Editing an antibody against a bacterial sterol-binding protein

The target is a bacterial sterol-binding protein: MTTAREKMKEIGERLAARSAEASSIGGVFRFDLQGEGGGTFLVNLRDAIGVQEGDGPAACTLRLSTGDFLDLVAGKVSGQELFFGQRLTVEGDMGLALKLQALMDLLR

The starting antibody Fv, numbered sequentially along each chain, is: VH: EVQLQESGPSLVKPSQTLSLTCSVTGVSIRHGLNNWIRKFPGNKFEYMGYINYKGRTNYNPSLKSRISFTRDTSKNQFYLKLNSVTTEDTATYYCAIGILVIWGAGTTVTVSS VL: DVVMTQSPVSLPVSLGDQASISCRSSQSLVTSKGGSFLHWFLQKPGQSPKLLIYKVSNRESGVPDRFSGSGSGTDFTFKISRVEAEDLGVYFCFQQSKNPSTFGGGTKLEIK

Predicted complex (target, then binder):
Amino acid sequence: MTTAREKMKEIGERLAARSAEASSIGGVFRFDLQGEGGGTFLVNLRDAIGVQEGDGPAACTLRLSTGDFLDLVAGKVSGQELFFGQRLTVEGDMGLALKLQALMDLLR
Amino acid sequence: EVQLQESGPSLVKPSQTLSLTCSVTGVSIRHGLNNWIRKFPGNKFEYMGYINYKGRTNYNPSLKSRISFTRDTSKNQFYLKLNSVTTEDTATYYCAIGILVIWGAGTTVTVSS
Amino acid sequence: DVVMTQSPVSLPVSLGDQASISCRSSQSLVTSKGGSFLHWFLQKPGQSPKLLIYKVSNRESGVPDRFSGSGSGTDFTFKISRVEAEDLGVYFCFQQSKNPSTFGGGTKLEIK
């Protein structure tokens, strides 16, 4: 079972490799990943492109299960499906939340 | 920065088809909910429907027989066609994305002989 | 269709007053998972609508904390704790819980 920490390490490496595209999305997302193997992660697309485990300031906070997060990254489900299914809650900047799928595209 | 802009005719004759384009910059339409809304004289909004990230449409039943939405993800545009217009279709037409998070500036369409 | 009824239609205020706007739906907006997709917008003259509150009570980024939303089921309320001149315009509720999505009729907030 892939943990959030393991997946986020991969994500950080992918973001570093595509930093110009990442910075065109911008902002800082906080992912609050619930359940087994979860955690809190900052995905910085603004200045220090990368992933940091732990809490901190973010423009947009996304709360979902670790399993749903892994499915989202894998392209098995969209952020929109999760939001309207109430499996994803959003706090903060909904404009940045619209770019969630653009972020997911970078990660595949 | 995400921006939307409607374009199309400002005047359409009764019985013709109204065609509008929403051009989007700053975010890809292929991942979002792409909405059309109109505002009638007298400040009444009507939600017209959406075309979603899979290209599936959902239309307001009041318009279902006359309306169609399409999109071109390579141009980052989505489109409205409204057939058989009457003067009652005179309105300001808006596009919006997501849960109507970002709206275009709106384009006023008058249906008149 | 779900009818969204806003009251009052017009709300004259003095700057600094509290303002309260009601939005009632003809059907419950509670989804099978317990939340409601009920949102509030402001349209100022000559501008497109701006999202203020989403899913009943969540304030959009950049929206001052004097704006709030609450409610459940069929009864929803939008409040401004201290009205400022920049708050004037027409407020609309909008539901996406039931198809088709529908707007309220609007409440004009204006200086008396």

All structures and binding effects described here are computed predictions, and none has been measured.

What happens with heavy-chain H31R and I99M together? In the starting design, our baseline, H31 touches the target's Q101 and hydrogen-bonds to its D105, while I99 rests against target F83, F84 and M94. The result is a large predicted loss. The candidate has no reliable binding pose, so its contacts cannot tell us which edit is responsible.

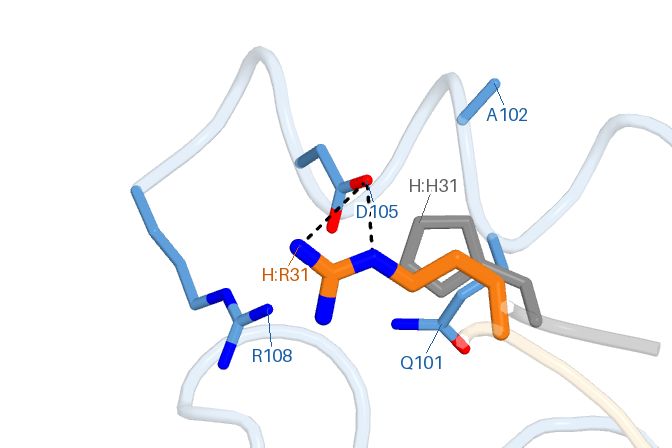
Heavy-chain H31R near target Q101 and D105, with the old side chain gray, the new one orange and target residues blue. Here and below, any dashes link polar atoms that lie close in one sampled model; some don't hold up in repeat predictions, and the text doesn't count them.

How do heavy-chain Y53R and light-chain S61N fare? Y53 lies against target S78, Q80 and E81, hydrogen-bonding to S78 and E81, and S61 touches target D93. A loss is predicted. R53 forms a salt bridge with E81 but leaves Q80, while N61 still touches D93. The charge pair may not replace the ring's broad contact, though either edit could contribute.

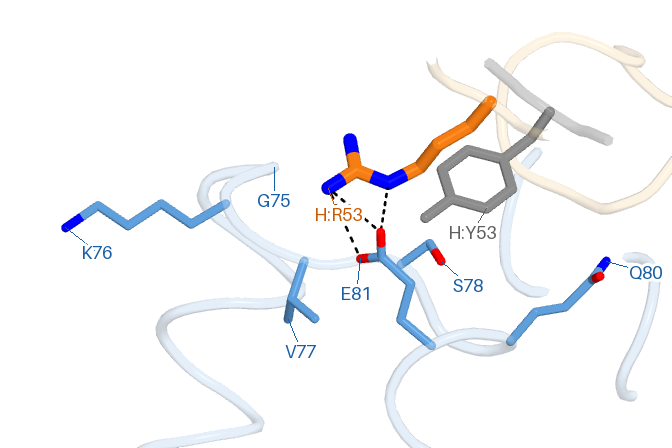
Heavy-chain Y53R beside target S78, Q80 and E81.

What about heavy-chain H31R alone, replacing the histidine beside target Q101 and D105? This is a predicted loss, even though R31 gains a salt bridge with D105 and a backbone hydrogen bond to target Q80. The contacts don't explain it. The loss is milder than with I99M included, suggesting that the methionine did harm of its own.

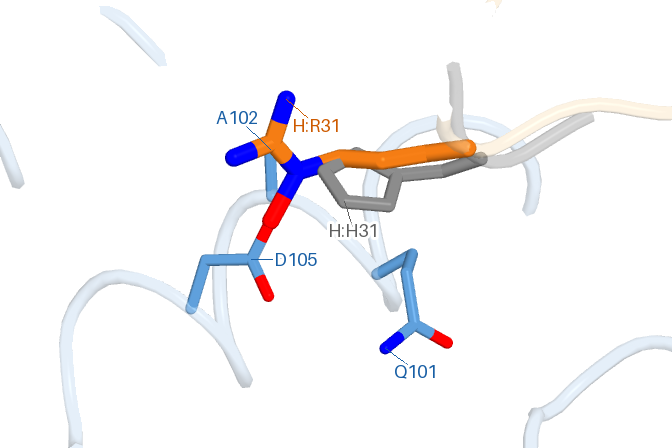
Heavy-chain H31R with target Q101, A102 and D105.

Does the picture change when heavy-chain H31R comes with heavy-chain I97V and light-chain E60Q? I97 touches target L98. E60 contacts target M94 and hydrogen-bonds to its backbone, while sitting close to the negative charge of target D93. The trio brings a predicted gain and becomes the baseline. R31 again pairs with D105, and V97 only grazes L98. Q60 keeps the M94 contacts and adds a hydrogen bond to D93. Trading repulsion between two acids for a hydrogen bond is the likeliest benefit, although E60Q is not isolated.

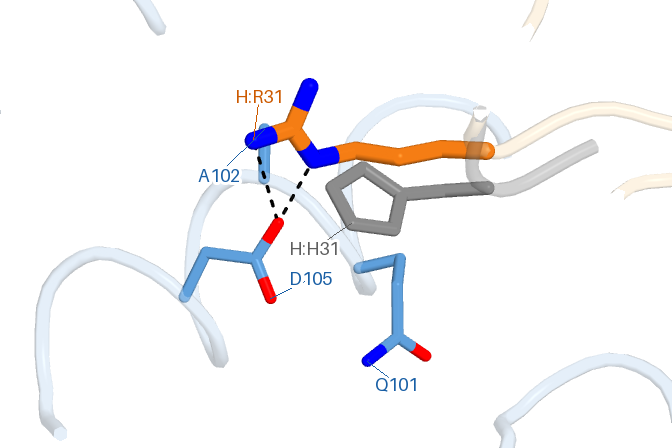
Heavy-chain H31R next to target Q101 and D105.

Can heavy-chain T57I matter, when this CDR-H2 threonine has no consistent contact with the target? The prediction is a gain, and the edit joins the baseline. I57 makes no lasting contact either, so the interface offers no explanation.

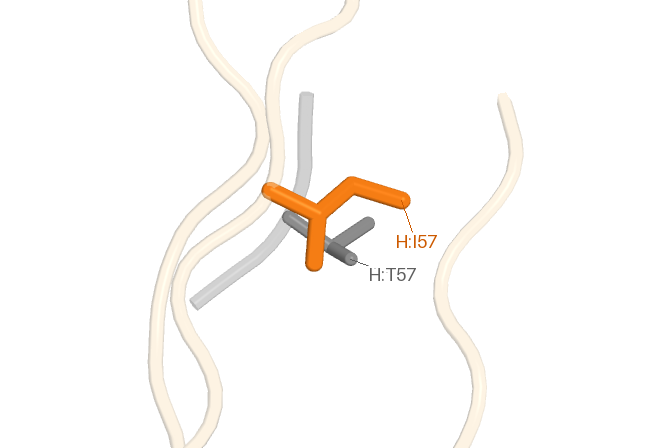
Heavy-chain T57I, with no target residue near enough to draw.

What if heavy-chain I99V and I102D are combined with light-chain G34K? I99 sits on target F83, F84 and M94, I102 met target L98 in the starting design, and G34 is at the edge of target Q86. A large predicted loss follows, with no dependable pose. Shrinking one hydrophobic side chain and charging another may undermine the contact with this oily patch, but the lysine could also be at fault.

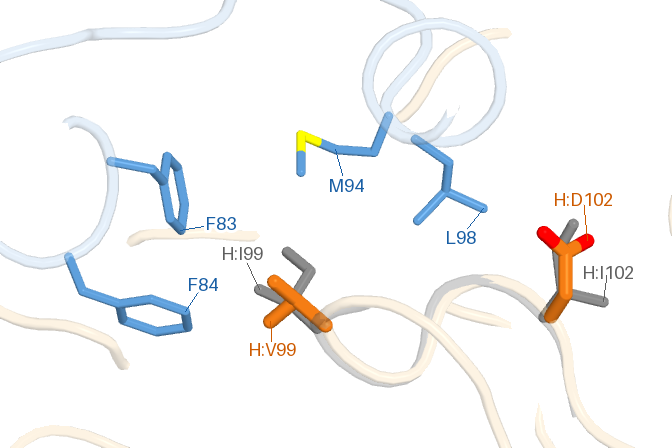
Heavy-chain I99V and I102D laid onto the earlier design's pose, near target F83, F84, M94 and L98.

How about heavy-chain G32L and L100P? G32 only brushes target Q80, and L100 has no regular target contact. The pair earns a predicted gain and is carried forward. L32 reaches target Q80 and L98, while P100 stays off the target. Nearby, heavy-chain Y53 picks up target F84 but loses its hydrogen bond to S78, and heavy-chain R31 trades target D105 for S78. Leucine plausibly fills space that glycine left empty, and proline may stiffen CDR-H3.

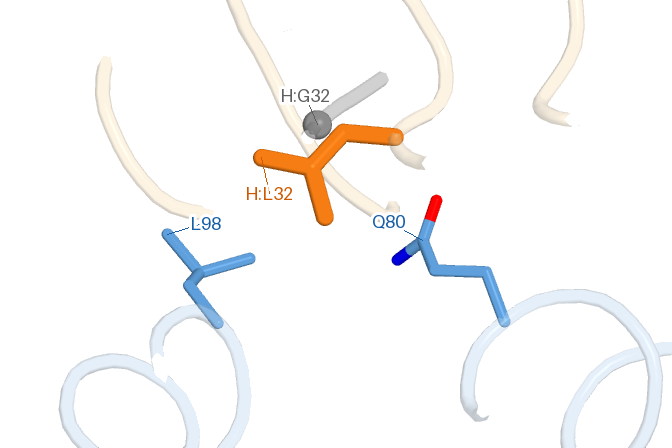
Heavy-chain G32L with target Q80 and L98.

Where do heavy-chain Y53I and V101A lead, together with light-chain Q60E? Y53 now lies on target Q80, E81 and F84, V101 touches target M94 and L98, and Q60 hydrogen-bonds to target D93 and the M94 backbone. They lead to a large predicted loss. I53 shifts to target S78 and Q101, A101 scarcely reaches its partners, and E60 puts a like charge beside D93 again. Thinner packing and renewed repulsion probably both count.

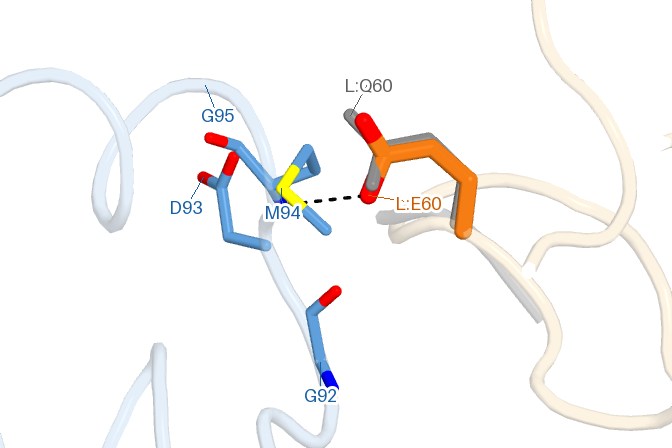
Light-chain Q60E beside target D93 and M94.

What comes of heavy-chain V27I with light-chain K33Q and F37Q? V27 hardly meets target L98. In CDR-L1, K33 touches target Q86 and hydrogen-bonds to the G85 backbone, while F37 lies against target F83, F84 and Q86. The predicted loss is large. I27 reaches target L98 and K99, but Q33 lacks the hydrogen bond and Q37 keeps only F84. Light-chain G35 also loses its backbone bond to Q86. A polar amide is probably a poor substitute for a ring among phenylalanines, though F37Q is not tested alone.

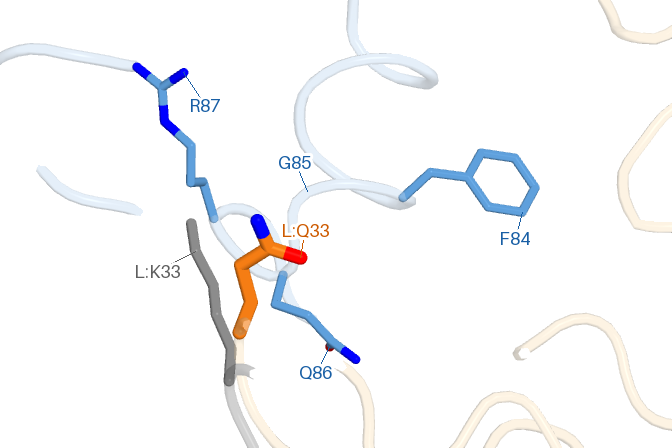
Light-chain K33Q near target G85 and Q86.

What does light-chain Y54S do? This framework tyrosine rests on target V90 and M94 and hydrogen-bonds to the backbone of target G92. It produces a predicted loss. S54 makes no sustained contact, and light-chain Q60 loses its bond to D93. Serine keeps a hydroxyl, but apparently the ring is needed to deliver it and to cover the hydrophobic surface.

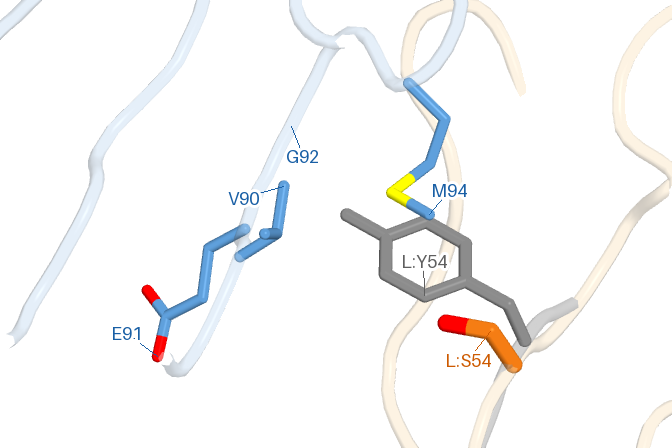
Light-chain Y54S with target V90, G92 and M94.

How does a candidate with heavy-chain R31L and I99W plus light-chain K33S compare? R31 touches target S78 and Q101, I99 contacts target F83, F84 and M94, and K33 bonds to the target's G85 backbone. It shows a large predicted loss. L31 retains only Q101, S33 drops the hydrogen bond, and heavy-chain Y53 leaves F84. W99 touches the same residues as isoleucine, so any harm from its bulk is a guess.

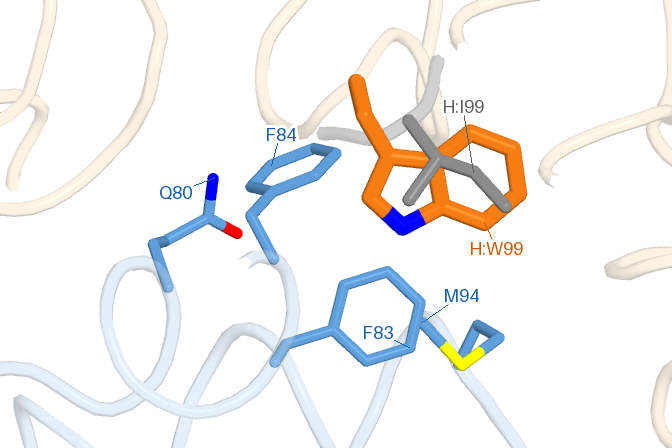
Heavy-chain I99W among target F83, F84 and M94.

And heavy-chain R31A and G98M with light-chain G35H? R31 lies on target S78 and Q101, G98 skims target Q80 and L98, and the G35 backbone hydrogen-bonds to target Q86. The combination comes out as a predicted loss. M98 spreads across target Q80, F83, F84, M94 and L98, but heavy-chain L32 loses L98 and heavy-chain I99 loses F84. A31 gives up S78, and H35 touches Q86 without the hydrogen bond. The methionine may be displacing its neighbours more than adding to them.

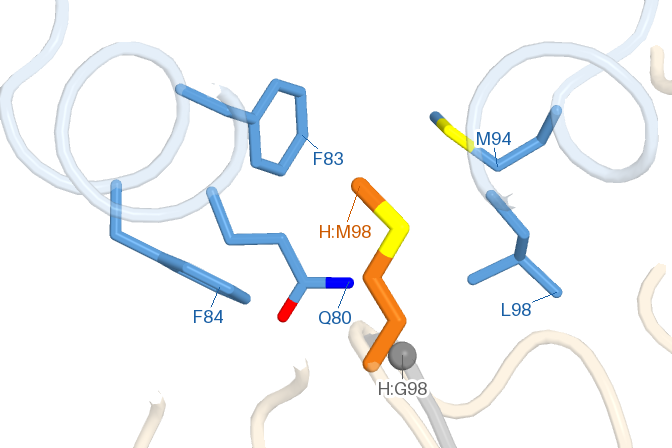
Heavy-chain G98M amid target Q80, F83, F84, M94 and L98.

What happens on reverting heavy-chain L32G and light-chain Q60E? L32 contacts target Q80 and L98, and Q60 hydrogen-bonds to target D93. Here the prediction is a loss. G32 makes a backbone bond to Q80 but cannot reach L98, and E60 again faces a like charge. This supports the idea that the leucine, the glutamine or both contributed to the earlier gains.

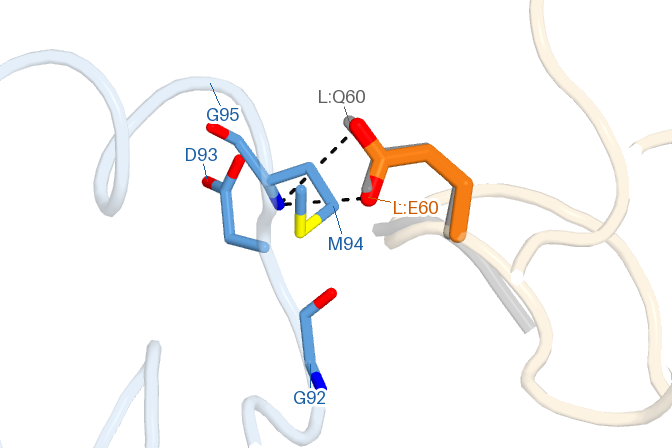
Light-chain Q60E near target G92, D93 and M94.

How do heavy-chain V27I and R31S work with light-chain Q60V? V27 sits at the fringe of target L98, R31 touches target S78 and Q101, and Q60 bonds to target D93 and the M94 backbone. Together they give a large predicted loss. I27 again reaches L98 and K99, while S31 loses S78. V60 still touches M94, but its side chain cannot make either hydrogen bond, a plausible part of the cost.

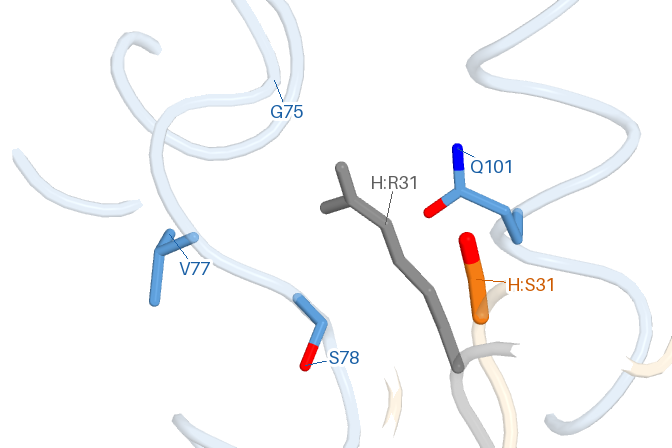
Heavy-chain R31S with target S78 and Q101.

What about heavy-chain I99V with light-chain Q60L? I99 spans target F83, F84 and M94, and Q60 holds target D93 and the M94 backbone through hydrogen bonds. A large loss is predicted. V99 keeps only F83, L60 touches M94 without either bond, and light-chain G35 loses its bond to Q86. Valine seems too short for this patch, and leucine cannot supply the polar contacts, though their shares cannot be separated.

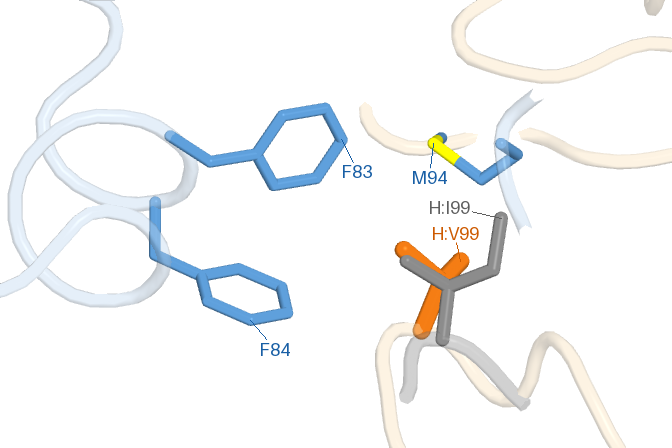
Heavy-chain I99V beside target F83, F84 and M94.

The best design carries heavy-chain H31R, G32L, T57I, I97V and L100P with light-chain E60Q. It is a large predicted gain over the start, with a confidently modelled interface, and its sequence is: VH: EVQLQESGPSLVKPSQTLSLTCSVTGVSIRRLLNNWIRKFPGNKFEYMGYINYKGRINYNPSLKSRISFTRDTSKNQFYLKLNSVTTEDTATYYCAVGIPVIWGAGTTVTVSS VL: DVVMTQSPVSLPVSLGDQASISCRSSQSLVTSKGGSFLHWFLQKPGQSPKLLIYKVSNRQSGVPDRFSGSGSGTDFTFKISRVEAEDLGVYFCFQQSKNPSTFGGGTKLEIK

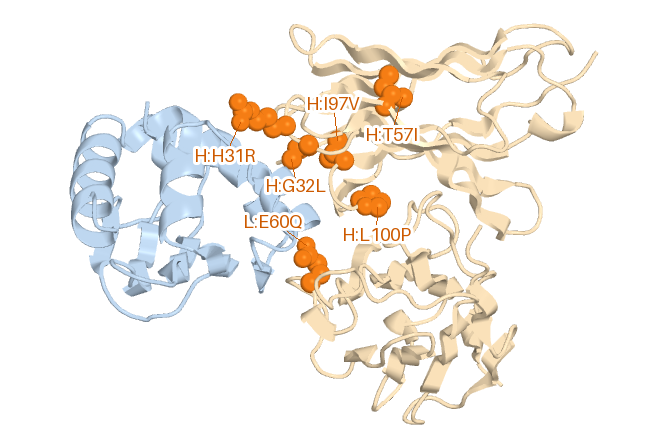
The final complex, with the target pale blue, the binder pale orange and side chains that differ from the start as orange spheres.

The predictions favor hydrophobic cover for the target's F83, F84, M94 and L98, supplied by heavy-chain L32, I99 and V101 and light-chain F37. Every candidate that replaced heavy-chain I99 was a large predicted loss, though always alongside other edits. They also favor tyrosine at heavy-chain 53, against target Q80, E81 and F84, and at light-chain 54, which has the clearest evidence from a single edit.

Around that patch, the predictions favor hydrogen bonds: a neutral amide at light-chain 60 for target D93 and the M94 backbone, lysine at light-chain 33 for the G85 backbone, and light-chain T31, G35 and K55 for Q86. They argue against an acid or a purely hydrophobic side chain at light-chain 60, and against shrinking the central hydrophobic residues. Nor is an added salt bridge enough, since arginine formed one at heavy-chain 31 and at 53 in candidates that were still predicted losses.